Biochemist: This site on bacterial thioredoxin consists largely of loops, where oily side chains lie beside polar backbone groups. How does a minibinder cover the former while satisfying the latter?

The target sequence is: MTVHFNKEGFEKALATGQPVLVDFWAGWCGPCKMLAPTIEAIGEQYEGKAIVGKLDVDEEQELAIRYGVMSIPTVIFFKDGAEVERKVGVMPVQVYTDVLDKLG

The 79-residue starting binder is: GLSKKEKEKAIELFLKAATDDGDVEAYEEFYRIVKEKMTEEDMKELIELFKEKYKEKLHPKKYDFLVRQLEALLEKIKQ

Predicted starting complex, target first:
Amino acid sequence: MTVHFNKEGFEKALATGQPVLVDFWAGWCGPCKMLAPTIEAIGEQYEGKAIVGKLDVDEEQELAIRYGVMSIPTVIFFKDGAEVERKVGVMPVQVYTDVLDKLG
Amino acid sequence: GLSKKEKEKAIELFLKAATDDGDVEAYEEFYRIVKEKMTEEDMKELIELFKEKYKEKLHPKKYDFLVRQLEALLEKIKQ
């Protein structure tokens, strides 16, 4: 299932050391809304294998700044608490799952 | 420092990178210009030009988001 991150939840997810996929989005962003079903499907597919979540850049402004998210949607992948890859813009689902498969 | 024309080009790259479909090439070029060529004074002027031109032209939350990202870049240059 997809997680709706606040700062605490995000930091806890990173602390697990598991693969983490974070979708940086906002409600005013049309392409972000188009990507949402894809992220939900990935969350279902990778349950128990990765933590898949969404982060609203208007609610978590500090995190968006920390990771230098200048365009949305941006999907950032983490392993062992460190950023390992990012994808800017809307991508086909296989682009995201290929990254997760490499991390798992 | 950057010329006014170079600052205007940088703003256009920033917007291209920040619009729908996320132009990765524009994003990388903008970030390279900021990192390699901009002084603190250049960045301050760029932010003021951006605000003047776009405050009334963009969705308010998108405008606020973009200004926050530009201001964060300025703080990074200062350090």
């Amino acid at each position: 299932m997809t997680v709706h991150f606040n700062k605490e939840g995000f930091e806890k997810a990173l602390a697990t050391g598991q693969p983490v996929l974070v979708d940086f989005w906002a409600g005013w962003c049309g392409p972000c809304k188009m990507l949402a079903p894809t992220i939900e499907a990935i969350g279902e597919q990778y349950e128990g294998k990765a933590i898949v979540g969404k982060l609203d850049v208007d609610e978590e402004q500090e995190l968006a700044i920390r990771y230098g998210v200048m365009s949305i949607p941006t999907v950032i992948f983490f392993k062992d608490g460190a950023e390992v890859e990012r994808k800017v813009g809307v991508m086909p689902v296989q682009v995201y799952t290929d990254v997760l498969d490499k991390l798992g | 420092g950057l010329s006014k024309k170079e600052k205007e080009k940088a703003i256009e790259l920033f917007l291209k990178a920040a619009t729908d479909d996320g132009d990765v090439e524009a994003y990388e070029e903008f970030y390279r210009i900021v990192k390699e060529k901009m002084t603190e004074e250049d960045m301050k002027e760029l932010i003021e030009l951006f605000k003047e031109k776009y405050k009334e032209k963009l969705h308010p939350k998108k405008y606020d988001f973009l200004v926050r990202q530009l201001e964060a870049l300025l703080e990074k240059i200062k350090q």

Structural biologist: We can compare variants, each against the best so far, which I call the working design. The structures, and every verdict on whether binding rises, falls or holds, are computed rather than measured.

Biochemist: What does F65->W + L66->G do in the binder's fourth helix?

Structural biologist: Predicted affinity is much lower, and no reliable complex emerges. Binder F65 originally rests against target W28, V57 and M70, while L66 only grazes that methionine. Tryptophan may be too bulky, or glycine may loosen the helix, but the pair doesn't separate these effects. We keep the start.

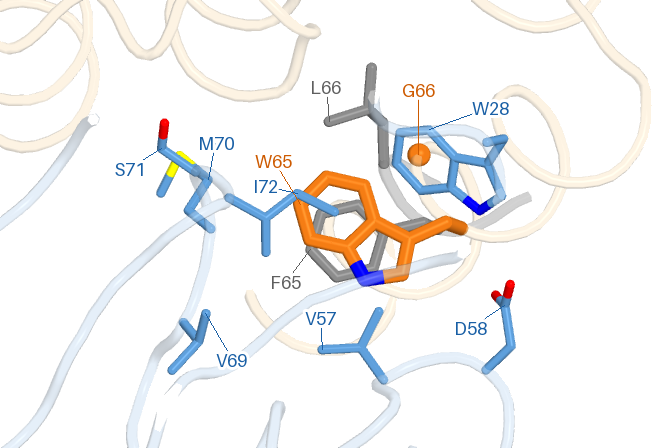
F65->W + L66->G near target W28, V57 and M70, with old side chains gray, new ones orange and target residues blue. In every panel, a dashed line is a polar contact in that particular model; the discussion ignores those that don't recur across predictions.

Biochemist: And T19->G, in the loop after the first helix?

Structural biologist: Predicted affinity is higher, so this becomes the working design. Threonine hardly reaches target S71, whereas glycine makes backbone-to-backbone hydrogen bonds with target M70 and I72. Binder A18 also gains contact with target M70, and binder D20 with target W28 and C29. Removing the side chain probably lets the two backbones come close enough to pair.

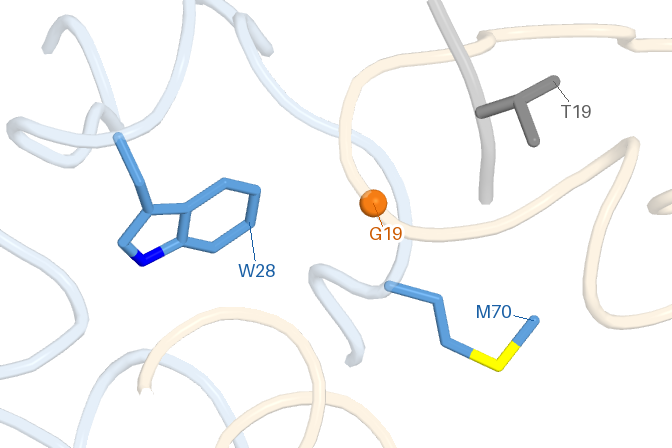
T19->G near target W28 and M70, with the old binder superposed on the new pose.

Biochemist: What about D20->N + H59->S, both in loops?

Structural biologist: This variant has far lower predicted affinity and cannot be placed with confidence. In the working design, D20 lies against target W28, C29 and P31, and binder H59 also meets that tryptophan. One swap removes a charge and the other a ring, and either could be responsible.

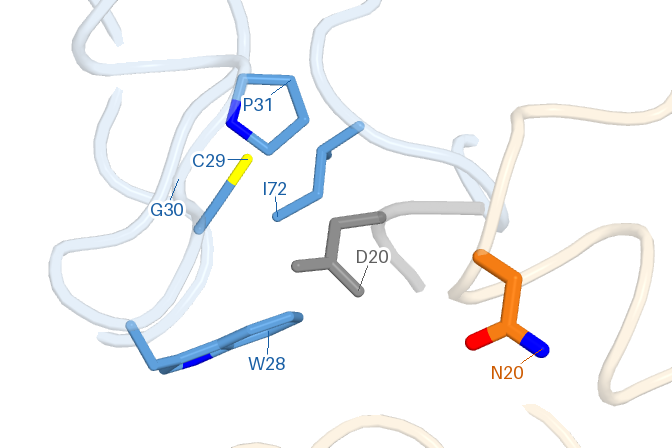
D20->N, overlaid on the earlier pose, near target W28, C29 and P31.

Biochemist: How does D20->E + A72->I fare?

Structural biologist: Again predicted affinity is much lower, with no dependable pose. Glutamate keeps the charge but lengthens the side chain beside target W28 and C29. Isoleucine adds bulk where the fourth helix meets target I65. Crowding at either spot is plausible.

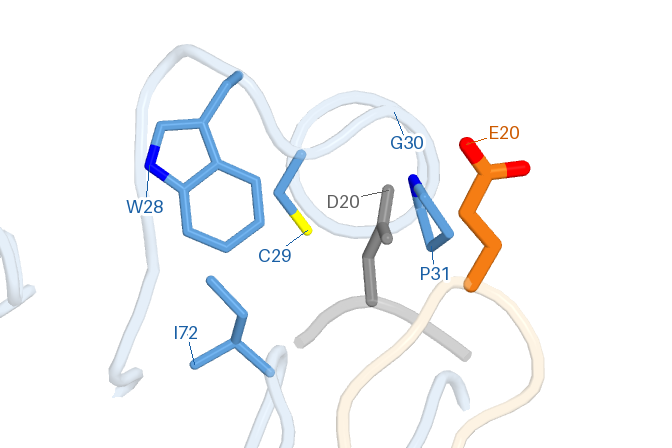
D20->E, overlaid on the earlier pose, near target W28, C29 and P31.

Biochemist: What follows from F14->L, in the first helix?

Structural biologist: Lower predicted affinity, so phenylalanine stays. Leucine still touches target M70, but binder A18 loses that contact and G19 loses its backbone bonds. New contacts from binder Y27 and Q69 apparently don't compensate. The larger ring may help seat the neighboring loop.

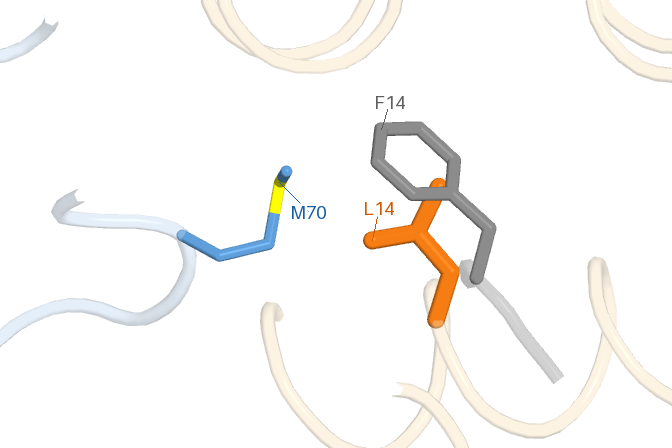
F14->L beside target M70.

Biochemist: And G22->N, further along that loop?

Structural biologist: Predicted affinity comes out higher, and we carry the swap forward. Glycine only brushes target S71, while asparagine hydrogen-bonds to it and to the backbone of target I72. Binder D21 adds a backbone bond to target S71, although binder D20 leaves target P31. An amide can both donate and accept hydrogen bonds, which seems to suit this polar edge.

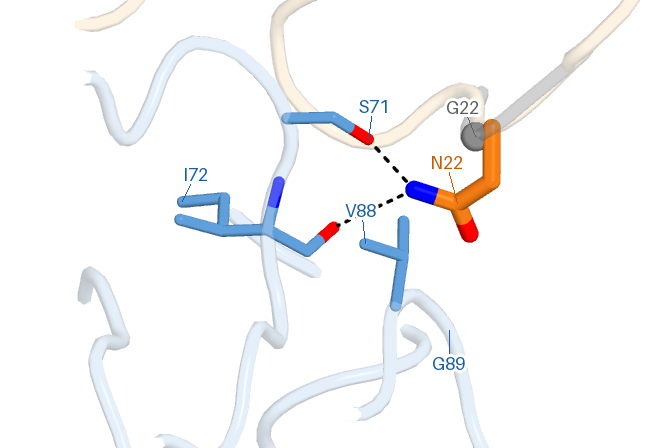
G22->N with target S71, I72, V88 and G89.

Biochemist: What happens with G19->Q?

Structural biologist: Predicted affinity is far lower. The backbone pairing with target M70 and I72 disappears, and glutamine finds no lasting partner. Binder A18 and D20 lose their packing too, despite new hydrogen bonds elsewhere. Together with the threonine result, this suggests that pairing leaves little room for a side chain.

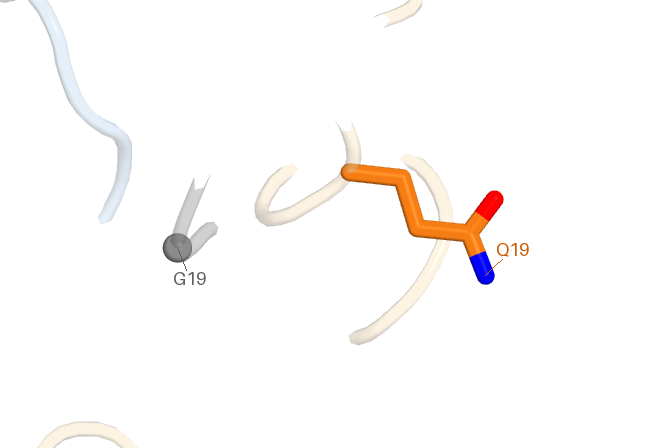
G19->Q, with the old binder superposed on the new pose.

Biochemist: How about K62->N, in the fourth helix?

Structural biologist: That gives much lower predicted affinity and no trustworthy placement. The lysine lies against target W28. Its long hydrocarbon stem can cover an indole ring, a job that short, polar asparagine probably does poorly.

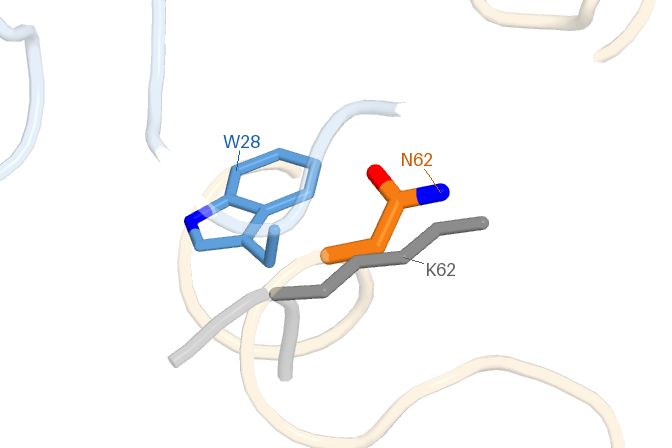
K62->N beside target W28.

Biochemist: What of A18->S + Y31->K?

Structural biologist: Predicted affinity is higher, and both join the working design. Serine in the loop contacts target M70, as alanine does. Binder position 31, in the second helix, has no persistent target contact with either side chain. Binder N22 even loses its hydrogen bonds, so the contacts don't explain the gain, and neither swap can be credited alone.

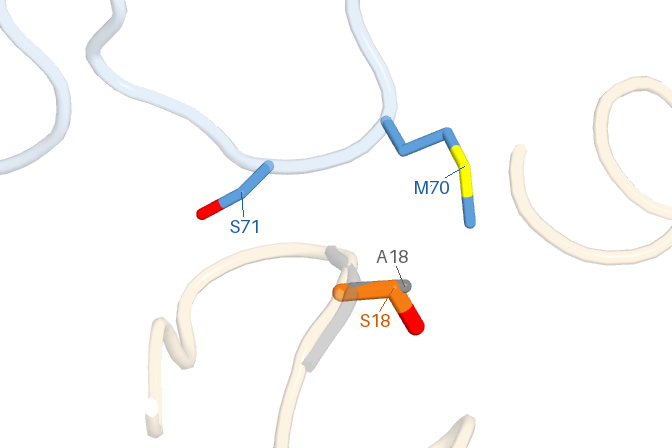
A18->S near target M70 and S71.

Biochemist: And D20->R?

Structural biologist: Much lower predicted affinity. Aspartate sits against target W28 and C29, but arginine merely skims target P31, and the backbone bonds from binder G19 and D21 are gone. Its length or reversed charge may displace the loop.

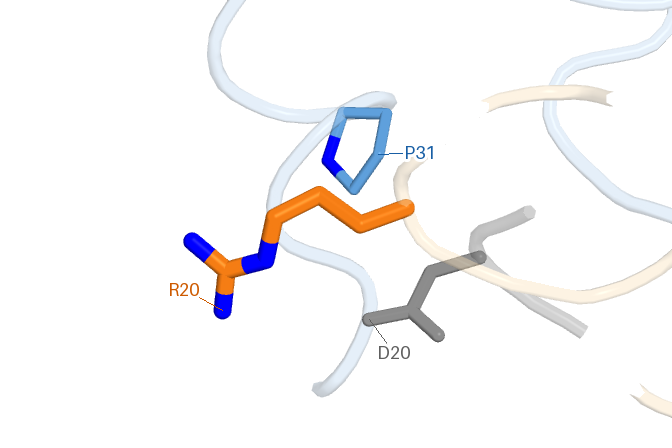
D20->R near target P31, with the old binder superposed on the new pose.

Biochemist: What does D20->W + R68->L give?

Structural biologist: Predicted affinity is far lower here too. Tryptophan covers target W28, C29 and P31, yet binder G19 loses its pairing and S18 its packing. In the fourth helix, leucine touches target Q61 and I65 but gives up arginine's salt bridge to target D58. Either swap could account for the drop.

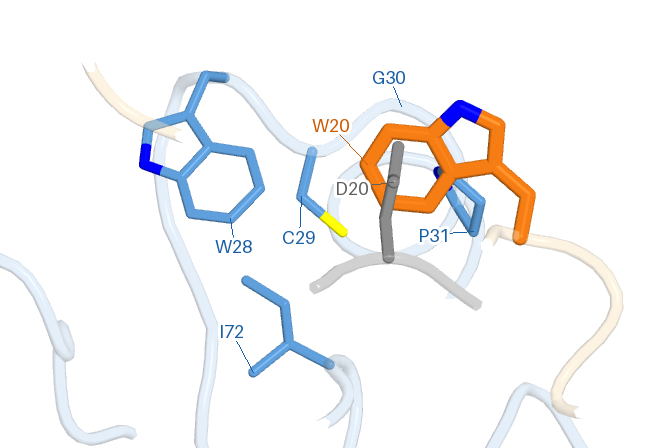
D20->W near target W28, C29 and P31, with the old binder superposed on the new pose.

Biochemist: How does S18->T + G19->Y compare?

Structural biologist: Its predicted affinity is much lower, and its docking is uncertain. Threonine adds a branch beside target M70, and tyrosine puts a large ring where glycine pairs with the target backbone. That fits a need for glycine, though threonine may contribute.

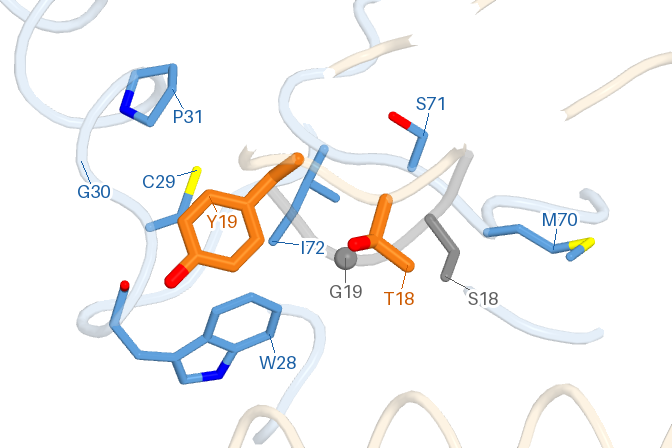
S18->T + G19->Y, overlaid on the earlier pose, near target W28, M70, S71 and I72.

Biochemist: And D20->P?

Structural biologist: Proline leaves predicted affinity far lower. Packing against target W28 and C29 gives way to a glancing touch on target P31. Binder A17 and N22 gain bonds to target S71, but binder G19 comes unpaired. Proline restricts the backbone and lacks an amide hydrogen, so it may distort the loop.

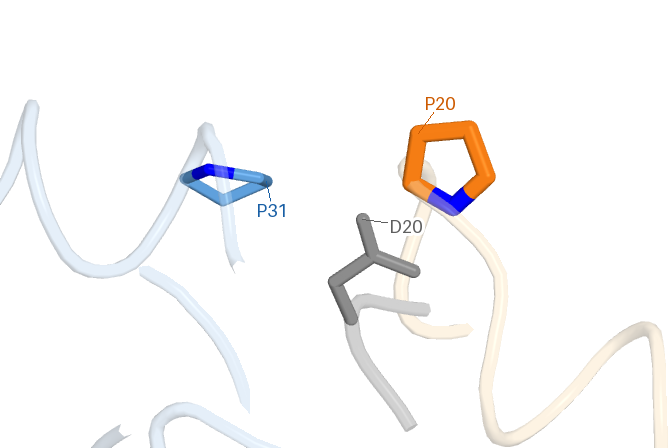
D20->P near target P31, with the old binder superposed on the new pose.

Biochemist: What about R68->H?

Structural biologist: Predicted affinity is about unchanged, and the working design keeps arginine. Histidine loses the salt bridge to target D58, retains target Q61 and adds target I65, while binder Q69 bonds to the backbone of target V69. These gains may offset the loss, so the salt bridge looks dispensable.

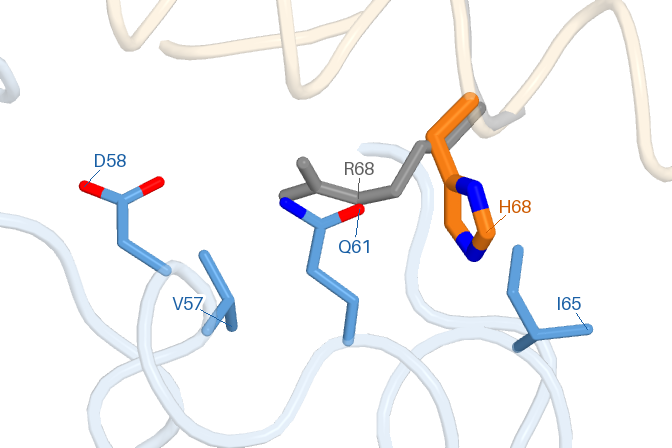
R68->H with target D58, Q61 and I65.

Biochemist: And K61->F, in the same helix?

Structural biologist: Predicted affinity is much lower, with no convincing bound arrangement. The lysine lies against target W28 and D58. A flexible chain with a positive tip plausibly suits a ring next to an acid better than rigid, uncharged phenylalanine does.

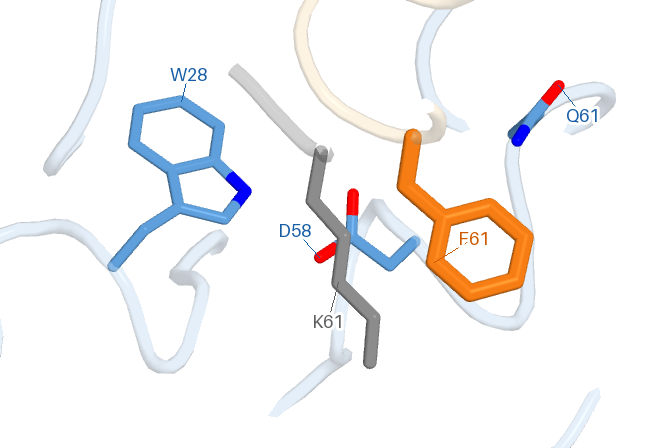
K61->F near target W28, D58 and Q61.

Biochemist: What comes of A17->G + Y27->L?

Structural biologist: Higher predicted affinity, and both are kept. At the end of the first helix, glycine makes a backbone hydrogen bond to target S71, which alanine scarcely reaches in the preceding design. In the second helix, leucine settles against target M70, where tyrosine is marginal. Binder N22 regains its bonds to target S71 and I72 and also meets target G89. Smaller side chains may allow a closer fit, but their separate contributions are unknown.

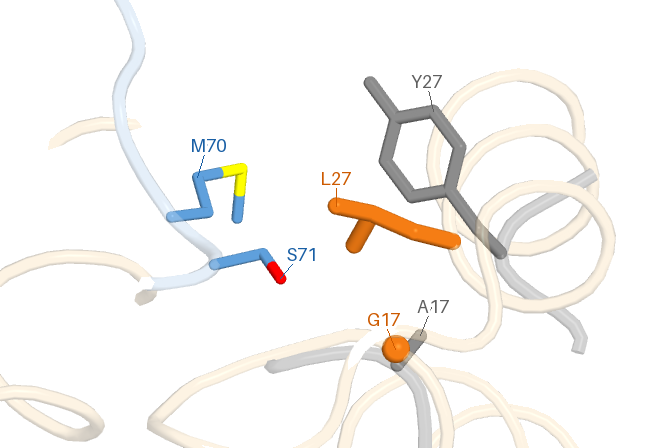
A17->G + Y27->L near target M70 and S71.

Biochemist: Which design is best overall?

Structural biologist: This last one, with predicted affinity far higher than the start's and a confidently modelled interface. It carries A17->G + A18->S + T19->G + G22->N + Y27->L + Y31->K.

Its sequence is: GLSKKEKEKAIELFLKGSGDDNDVEALEEFKRIVKEKMTEEDMKELIELFKEKYKEKLHPKKYDFLVRQLEALLEKIKQ

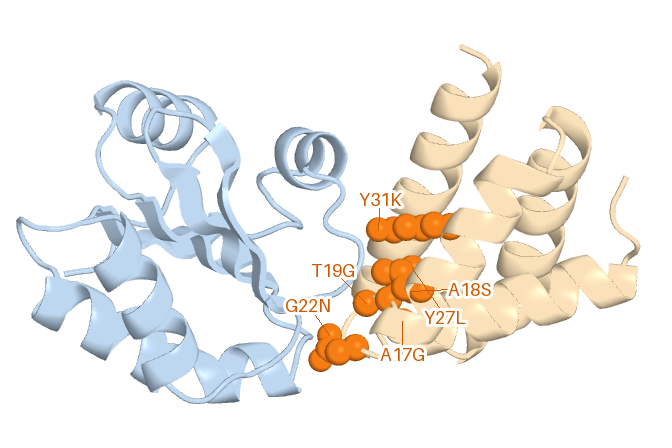
The whole final complex, with the target pale blue, the binder pale orange and side chains that differ from the start as orange spheres.

Biochemist: So what does this target want from a binder?

Structural biologist: The predictions favor a loop that pairs with the target backbone at M70 and I72. On the binder, that means glycine at 19, aspartate at 20 against target W28 and C29, and a hydrogen-bonding asparagine at 22 near target S71.

They also favor hydrophobic cover around that loop. Binder F14, L27, F65 and L73 surround target M70, with phenylalanine preferred over leucine at 14. Binder H59, K61, K62 and F65 enclose target W28, and both long lysines appear worth keeping. Binder position 68 is more forgiving, accepting arginine or histidine.

The changes to avoid are a side chain at 19, arginine or proline at 20, phenylalanine at 61 and asparagine at 62. Every variant modelled with the loop's backbone pairing broken has lower predicted affinity than its parent, even when it gains contacts elsewhere.